The target is a cupin domain protein from Planctomycetota, or possibly one domain of it. The site consists mostly of loops, many carrying acidic residues, along with a few strand positions.

Target sequence: MTERAASPINRASAPTNATPAPNNSTLAAQGSTAAIVNLPSLPGVECPCGIAKRAFADRDETPGTVHLTQISKDAREHYHKEHTEVYVILQCEPDAAIELDGQRTPIQTMTSILIPPGVRHRAIGQMQVLIFCTPNFDPADEYFD

The starting binder is an antibody Fv: VH: EVQLVQSGAEVKKPGASVKVSCKASGYTSTSRFIHWVRQAPGQGLEWMGRITPSSGDTNYAQKFQGRVTMTRDTSISTAYMELSRLRSDDTAVYYCARGKLDYWGQGTLVTVSS VL: QSVLTQPPSVSEAPRQRVTISCSGSSSDFRFLEIHWYQQLPGKAPKLLIYYNGQRRAGVSDRFSGSKSGTSASLAISGLQSEDEADYYCAAWDNSLFAWVFGGGTKLTVL

Here is the predicted structure of the unmutated complex.
């Protein structure tokens, strides 16, 4: 099974995935290519609160990145200045919660949480979270009070 | 295709300033940081700072604080880096790079010589 | 200063495998998300591997990355003469609020 026919992003070479755009059309061309990723199969990155697996992080279009994050202990409160995140809780322990701007709210499986730029947030307790991050995740857009 | 195109090489005398431009195309230029990284001849990569194009906010490496100014003009998708009070050890190739440093400009050689 | 240490050079024969290491202090390094860059002579760096082990689209599967608590590695299999370059590890370090780079490793294919 092949996920790509030819074109912007492949293996075995360092092609310009970039289609030489007639000027500024490269972003639109890249946005037309479908992709399939199995999140559990990705290499993880370790963070203080757990492990994250991030799909689509090398795409140039604006939709964003999709993350499977296993949180094993309370996260540190943080916020973003450029990114919006949506959390979808896939699994969580009974006492799990989300803090948003200091307000702790219990969560349950399939809870969806919209976190715009500037909102201080932290996960409380163990959970598995699907995160959509737009624009594409950048670890340098993380701030602490 | 995402591209970052930089202004051409510069030769400067000690004490002068240089301003390098970086024009972005192929993506929404306000959606990603622009970082500036330099490389002296035969040396490694050194981060100088970044600008957040949507707000104009900047963060500079401590080594360059007080000598570097990063700006942008969102109407032409262009970022700028100005380094003042140049000295001979500022001779380097200066790169702009996007976001998580996934796309880089071609580099701008700045030579500082008496 | 760089918190990332790389060997200054490595070499290996064509068609063989080479590994380039990147190490740092255990507490800070463990949580860095390591990227790997290839820099051909006279060219800008090119991103190969991001987030420790994710290969950028269009990069050959001969390149792979891995990371443990104190060390990260770039592996290149099936070495070709075109792989001769300088290789850098890098990460955004929130405690320094900066991109940090390893010192670079020159790969020679003998």
């Amino acid at each position: 099974m092949t996920e790509r026919a030819a074109s912007p992003i492949n293996r075995a070479s360092a092609p310009t995935n970039a289609t030489p755009a007639p000027n500024n059309s490269t972003l639109a061309a890249q946005g037309s290519t479908a992709a399939i990723v199995n999140l559990p199969s990705l290499p993880g990155v370790e963070c203080p609160c757990g492990i994250a697996k991030r799909a689509f992080a090398d795409r140039d279009e604006t939709p964003g990145t999709v993350h499977l994050t296993q949180i094993s202990k309370d996260a540190r409160e943080h916020y973003h200045k450029e990114h919006t995140e949506v959390y979808v809780i896939l699994q969580c322990e009974p006492d799990a919660a989300i803090e948003l701007d200091g307000q702790r709210t219990p969560i349950q499986t399939m809870t969806s949480i919209l976190i715009p730029p500037g909102v201080r947030h932290r996960a409380i307790g163990q959970m598995q979270v699907l995160i959509f991050c737009t624009p594409n995740f950048d670890p340098a857009d993380e701030y602490f009070d | 295709e995402v591209q970052l195109v930089q202004s051409g090489a510069e030769v400067k005398k000690p004490g002068a300033s240089v301003k390098v431009s970086c024009k972005a195309s192929g993506y929404t230029s306000t959606s990603r940081f622009i970082h500036w990284v330099r490389q002296a001849p035969g040396q490694g990569l050194e981060w100088m700072g970044r600008i957040t194009p949507s707000s104009g906010d900047t963060n500079y490496a401590q080594k360059f604080q007080g000598r570097v100014t990063m700006t942008r003009d969102t109407s032409i998708s262009t970022a700028y880096m100005e380094l003042s009070r140049l000295r001979s050890d500022d001779t380097a190739v200066y790169y702009c790079a996007r976001g998580k440093l996934d796309y880089w400009g071609q580099g701008t050689l700045v030579t500082v010589s008496s | 200063q760089s918190v990332l240490t790389q060997p200054p050079s490595v070499s290996e024969a064509p068609r063989q495998r080479v590994t380039i290491s990147c190490s740092g202090s255990s507490s800070d390094f463990r949580f860095l998300e390591i990227h790997w860059y290839q820099q051909l002579p006279g060219k800008a760096p090119k991103l190969l591997i991001y987030y420790n082990g994710q290969r950028r689209a269009g990069v050959s599967d001969r390149f792979s990355g891995s990371k443990s608590g104190t060390s990260a590695s770039l592996a290149i299999s099936g070495l070709q003469s075109e792989d001769e370059a300088d290789y850098y590890c890098a990460a955004w370090d929130n405690s320094l609020f900066a991109w940090v780079f390893g010192g670079g490793t020159k790969l020679t294919v003998l």

Binder residues are marked HC (heavy chain) or LC (light chain), and unmarked residues belong to the target. Numbering runs sequentially along each chain. Every structure and binding outcome here comes from prediction, with nothing measured. Each round alters the best design so far, called the template.

Round 1 changes Q to N at LC position 54, in CDR-L2, where glutamine rests against P43 and hydrogen-bonds to the backbone of R54. The variant is predicted to bind no differently from the template. The shorter amide keeps P43 but loses the hydrogen bond, which therefore seems dispensable.

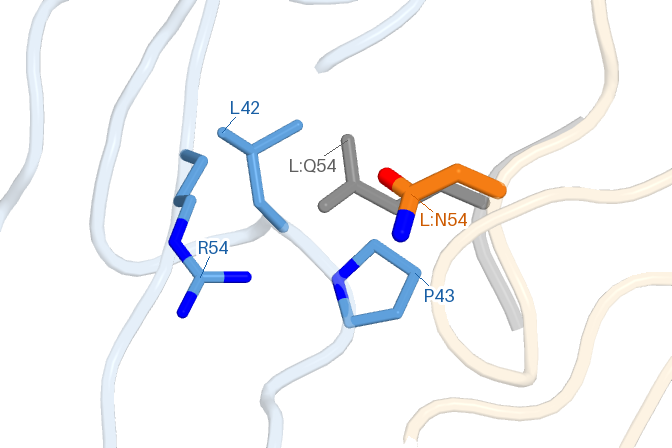
Q to N at LC position 54 near L42, P43 and R54, with the old side chain gray, the new one orange and target residues blue. The close-ups each come from a single predicted structure, whose polar contacts are dashed; the description keeps to bonds found in a majority of the models.

Round 2 changes Y to W at LC position 50, a framework site lying against A57 and D58. In the prediction, the variant binds about as strongly as the template. Tryptophan meets D58 and R59 instead. As the pose shifts, HC R98 loses its salt bridge to D60 while others form with E61 and K81, so gains and losses may cancel.

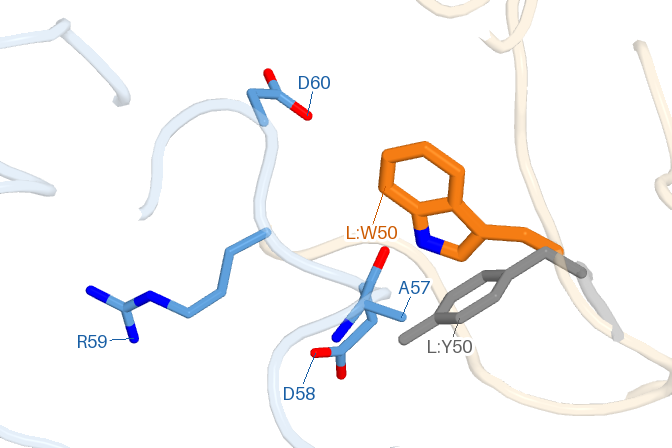
Y to W at LC position 50, near A57, D58, R59 and D60.

Round 3 changes R to Y at LC position 30, in CDR-L1, where arginine forms a salt bridge with E46. The substitution is computed to be binding-neutral. Tyrosine only grazes E46, suggesting that this ion pair adds little, perhaps because water competes for both charges.

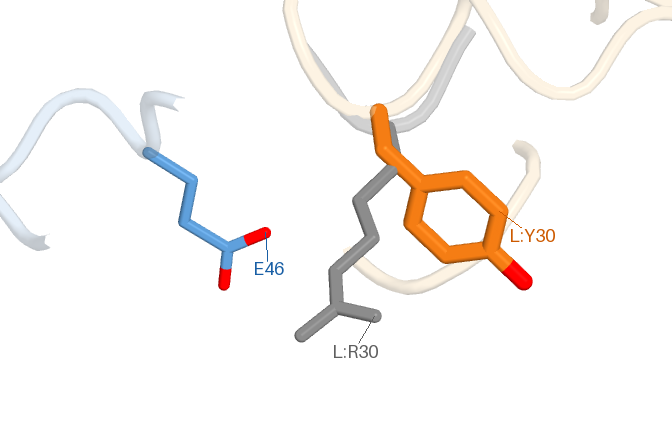
R to Y at LC position 30, beside E46.

Round 4 combines G to R at HC position 26, R to H at LC position 56 and W to Q at LC position 92. The glycine has no stable contact, the arginine brushes D58, and the CDR-L3 tryptophan covers P139 and A140. Predicted affinity falls sharply, and no reliable pose emerges. Losing a broad nonpolar surface is a plausible cause, but the three effects cannot be separated.

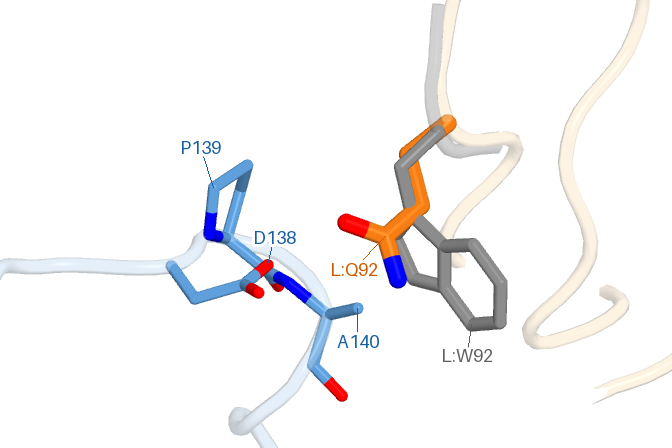
W to Q at LC position 92, overlaid on the template's pose near D138, P139 and A140.

Round 5 makes three HC substitutions: G to I at position 26, R to W at position 50 and K to L at position 100. HC G26 has no regular partner, HC R50 hydrogen-bonds to Y143 and the A140 backbone, and HC K100 to the A57 backbone. For predicted binding, this is a step backward. Isoleucine finds no partner either, tryptophan lies on A140, and leucine meets D138 and P139. Giving up those hydrogen bonds and two positive charges on an acidic surface may explain the loss.

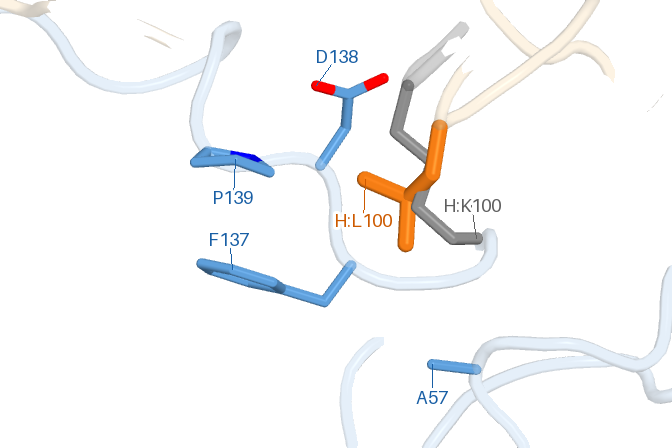
K to L at HC position 100, near A57, F137, D138 and P139.

Round 6 changes D to E at HC position 57, a CDR-H2 site with no consistent target contact. The expected effect is stronger binding. Glutamate forms a salt bridge with K81, probably because its extra methylene brings the charge within reach, and HC S31 now meets P135. This variant becomes the template.

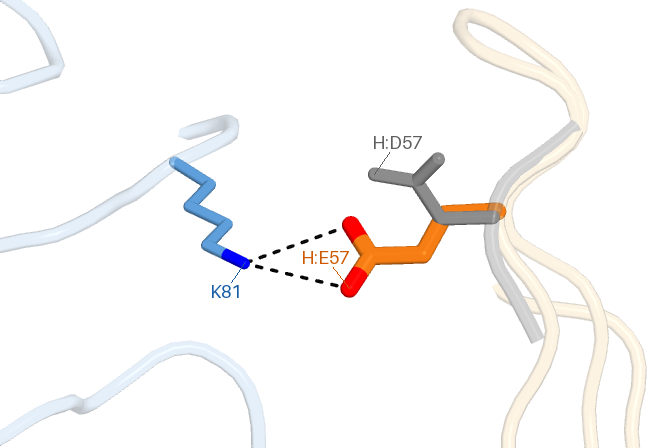
D to E at HC position 57, beside K81.

Round 7 changes F to Y at LC position 31, whose CDR-L1 ring lies across E46, C47 and P48. The variant is modelled as binding no differently from the template. Tyrosine keeps all three contacts, so the ring seems to do the work while the hydroxyl is simply accommodated.

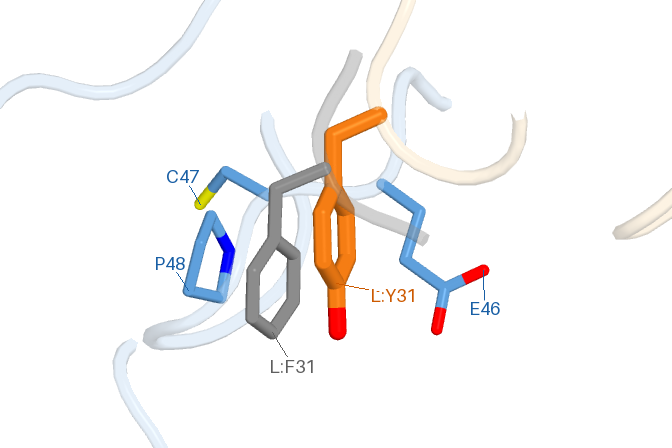
F to Y at LC position 31, against E46, C47 and P48.

Round 8 tries Q to N at LC position 54 on the current template, where glutamine still contacts P43 and the R54 backbone. The variant appears, by prediction, to bind about as strongly. Asparagine loses the hydrogen bond and only skims P43, again suggesting that glutamine contributes little here.

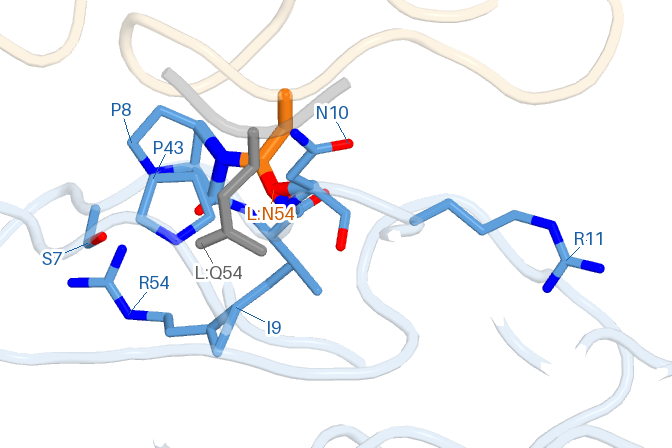
Q to N at LC position 54, with P43, R54 and the stretch from S7 to R11.

Round 9 combines R to K at HC position 50, Y to F at LC position 50 and R to A at LC position 56. The original residues respectively hydrogen-bond to A140 and Y143, lie against A57 and D58, and brush D58. Together the substitutions are predicted to hinder binding. Lysine keeps the Y143 bond but loses the one to A140, phenylalanine preserves the packing, and alanine has no stable contact. LC A57 also loses its backbone bond to D58. These small polar losses may add up.

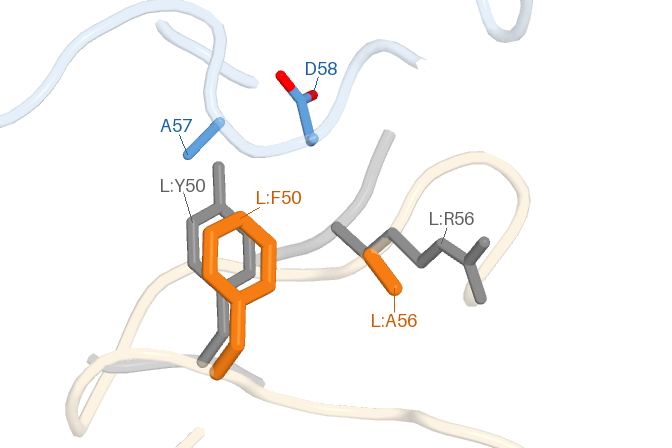
Y to F at LC position 50 and R to A at LC position 56, near A57 and D58.

Round 10 combines F to L at HC position 33, E to Q at LC position 33 and Y to E at LC position 50. The CDR-H1 phenylalanine covers D138, A140 and D141, the CDR-L1 glutamate touches V45 and pairs with R54, and the tyrosine contacts A57 and D58. Computed affinity drops steeply, leaving no trustworthy pose. Neutralizing the partner of R54 and placing an acid beside D58 are both plausible causes, though neither is tested alone.

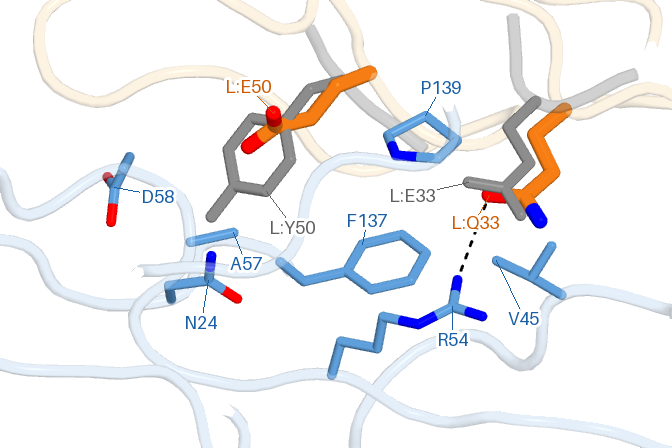
E to Q at LC position 33 and Y to E at LC position 50, with V45, R54, A57 and D58.

Round 11 makes three LC substitutions: F to Y at position 31, N to D at position 52 and Q to N at position 54. The phenylalanine spans E46 to P48, the asparagine grazes G44 and V45, and the glutamine contacts P43 and the R54 backbone. In predicted binding, this is an improvement, and the variant becomes the template. LC Y31 keeps the ring's contacts, LC D52 remains peripheral, and LC N54 packs against P43 and hydrogen-bonds to its backbone. The substitutions at LC positions 31 and 54 are each neutral alone, so the gain may come from the aspartate or from the combination.

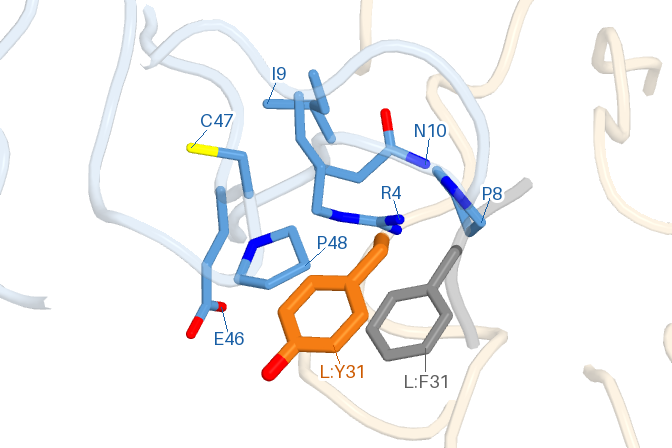
F to Y at LC position 31, with E46, C47, P48 and nearby R4, P8, I9 and N10.

Round 12 changes G to I at LC position 53, in CDR-L2, where glycine makes only faint contact with P43. The expected effect is much weaker binding. Isoleucine presses on P43 while LC N54 loses its packing there. The branched side chain may crowd its neighbor or strain a turn that suits glycine.

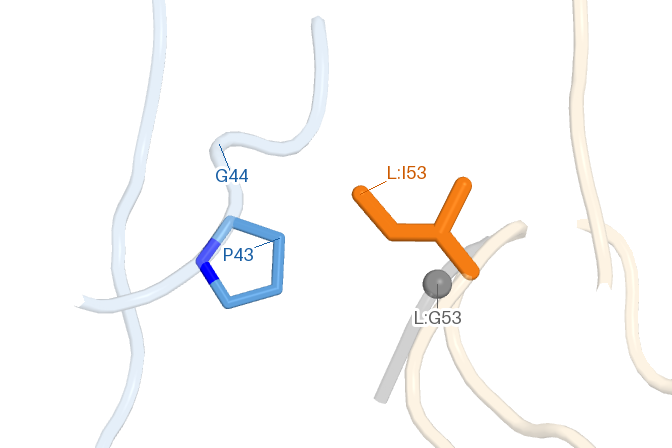
G to I at LC position 53, near P43 and G44.

Round 13 changes F to Y at HC position 33, the ring over D138, A140 and D141. The variant is predicted to be a far weaker binder than the template. Tyrosine keeps those contacts, adds E82 and hydrogen-bonds to D141, so the contacts do not explain the result. Burying a hydroxyl among these acids may cost more than the bond returns.

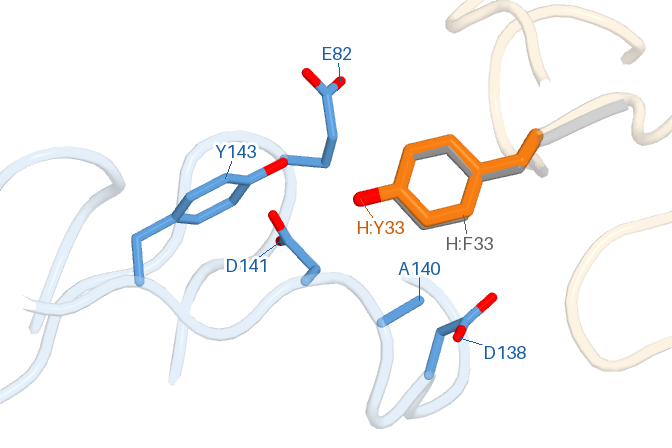
F to Y at HC position 33, among E82, D138, A140, D141 and Y143.

Round 14 changes Y to R at LC position 51. This CDR-L2 tyrosine lies against R54, A57, F137 and P139 and hydrogen-bonds to the F137 backbone. The modelled variant binds much less strongly. Arginine makes only a hydrogen bond to the R54 backbone, and neighboring contacts with P43, A57 and D58 disappear. The ring probably bridges two target segments in a way that a flexible cation beside R54 cannot.

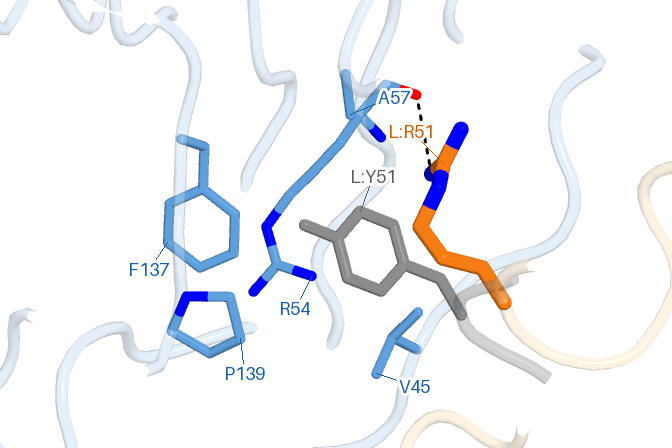
Y to R at LC position 51, with V45, R54, A57, F137 and P139.

Round 15 alters CDR-L1, with Y to F at LC position 31, L to D at LC position 32 and E to L at LC position 33. The tyrosine spans E46 to P48, the leucine has no lasting contact, and the glutamate touches V45 and pairs with R54. The set is computed to hinder binding severely. Phenylalanine disengages, aspartate grazes E46 to P48, and the new leucine meets V45, F137 and P139. Salt bridges to R54 and E46 vanish. Since phenylalanine serves in earlier templates, the other two substitutions are likelier causes.

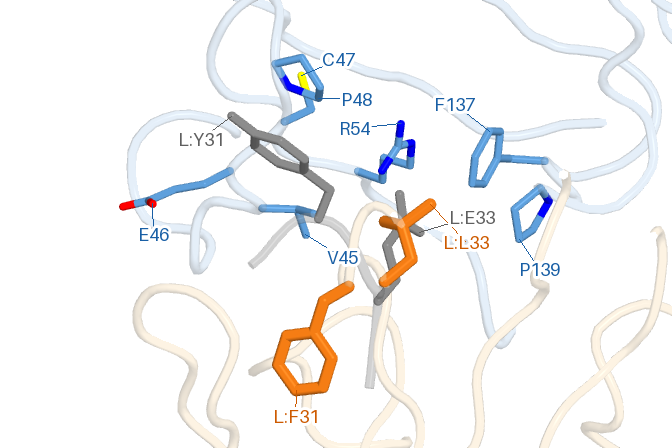
E to L at LC position 33 and Y to F at LC position 31, with V45 to P48, R54, F137 and P139.

Round 16 combines F to L at HC position 33, K to I at HC position 100 and D to N at LC position 28. The phenylalanine covers D138, A140 and D141, the CDR-H3 lysine bonds to the A57 backbone, and the aspartate has no steady partner. Predicted affinity stays level. Leucine retains only A140, isoleucine brushes A57, D138 and P139, and asparagine stays unengaged. Unless the changes offset each other, neither the ring nor the lysine is essential, which points toward the LC substitutions in round 10.

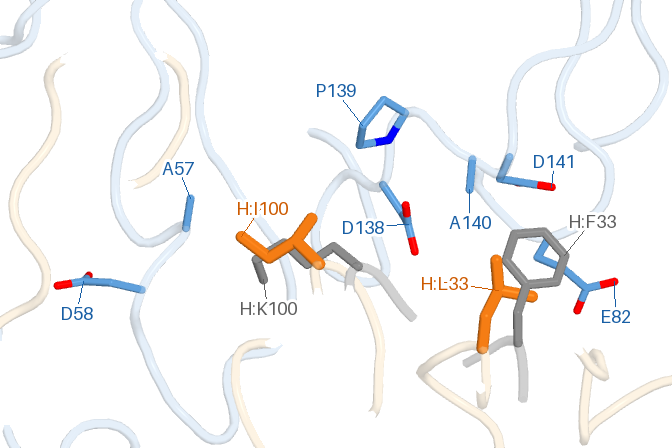
F to L at HC position 33 and K to I at HC position 100, near A57, D138, P139, A140 and D141.

The best design is that of round 11, carrying HC E57 and LC Y31, D52 and N54. It is predicted to bind far better than the starting Fv, with a confidently modelled interface.

Final sequence: VH: EVQLVQSGAEVKKPGASVKVSCKASGYTSTSRFIHWVRQAPGQGLEWMGRITPSSGETNYAQKFQGRVTMTRDTSISTAYMELSRLRSDDTAVYYCARGKLDYWGQGTLVTVSS VL: QSVLTQPPSVSEAPRQRVTISCSGSSSDFRYLEIHWYQQLPGKAPKLLIYYDGNRRAGVSDRFSGSKSGTSASLAISGLQSEDEADYYCAAWDNSLFAWVFGGGTKLTVL

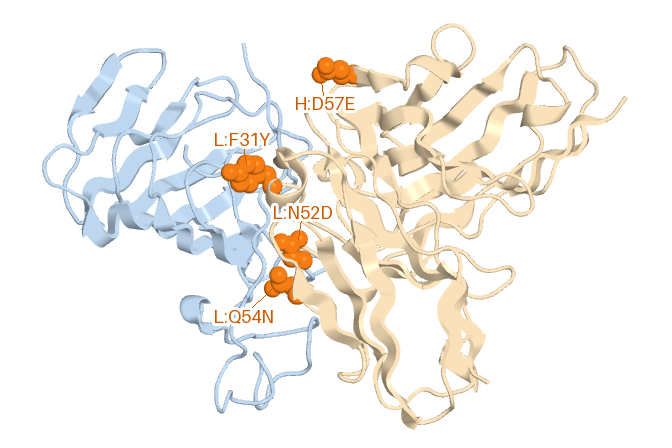
The final complex, with the target pale blue, the binder pale orange and side chains that differ from the start as orange spheres.

For this target, the predictions favor tyrosine at LC position 51 against A57, F137 and P139, glycine at LC position 53 beside P43, and glutamate at HC position 57 to reach K81. HC position 33 suits a nonpolar side chain over A140. LC positions 31 and 50 accept more than one aromatic, and LC D52 and N54 are favored as a set with LC Y31. Evidence from combined substitutions also supports keeping LC E33 opposite R54, HC R50 bonded to A140 and Y143, and LC W92 on A140.

The predictions disfavor a branched side chain at LC position 53, arginine at LC position 51, tyrosine at HC position 33 and, less certainly, new acids near E46 or D58. An added contact is not enough: even a new hydrogen bond can accompany much weaker predicted binding.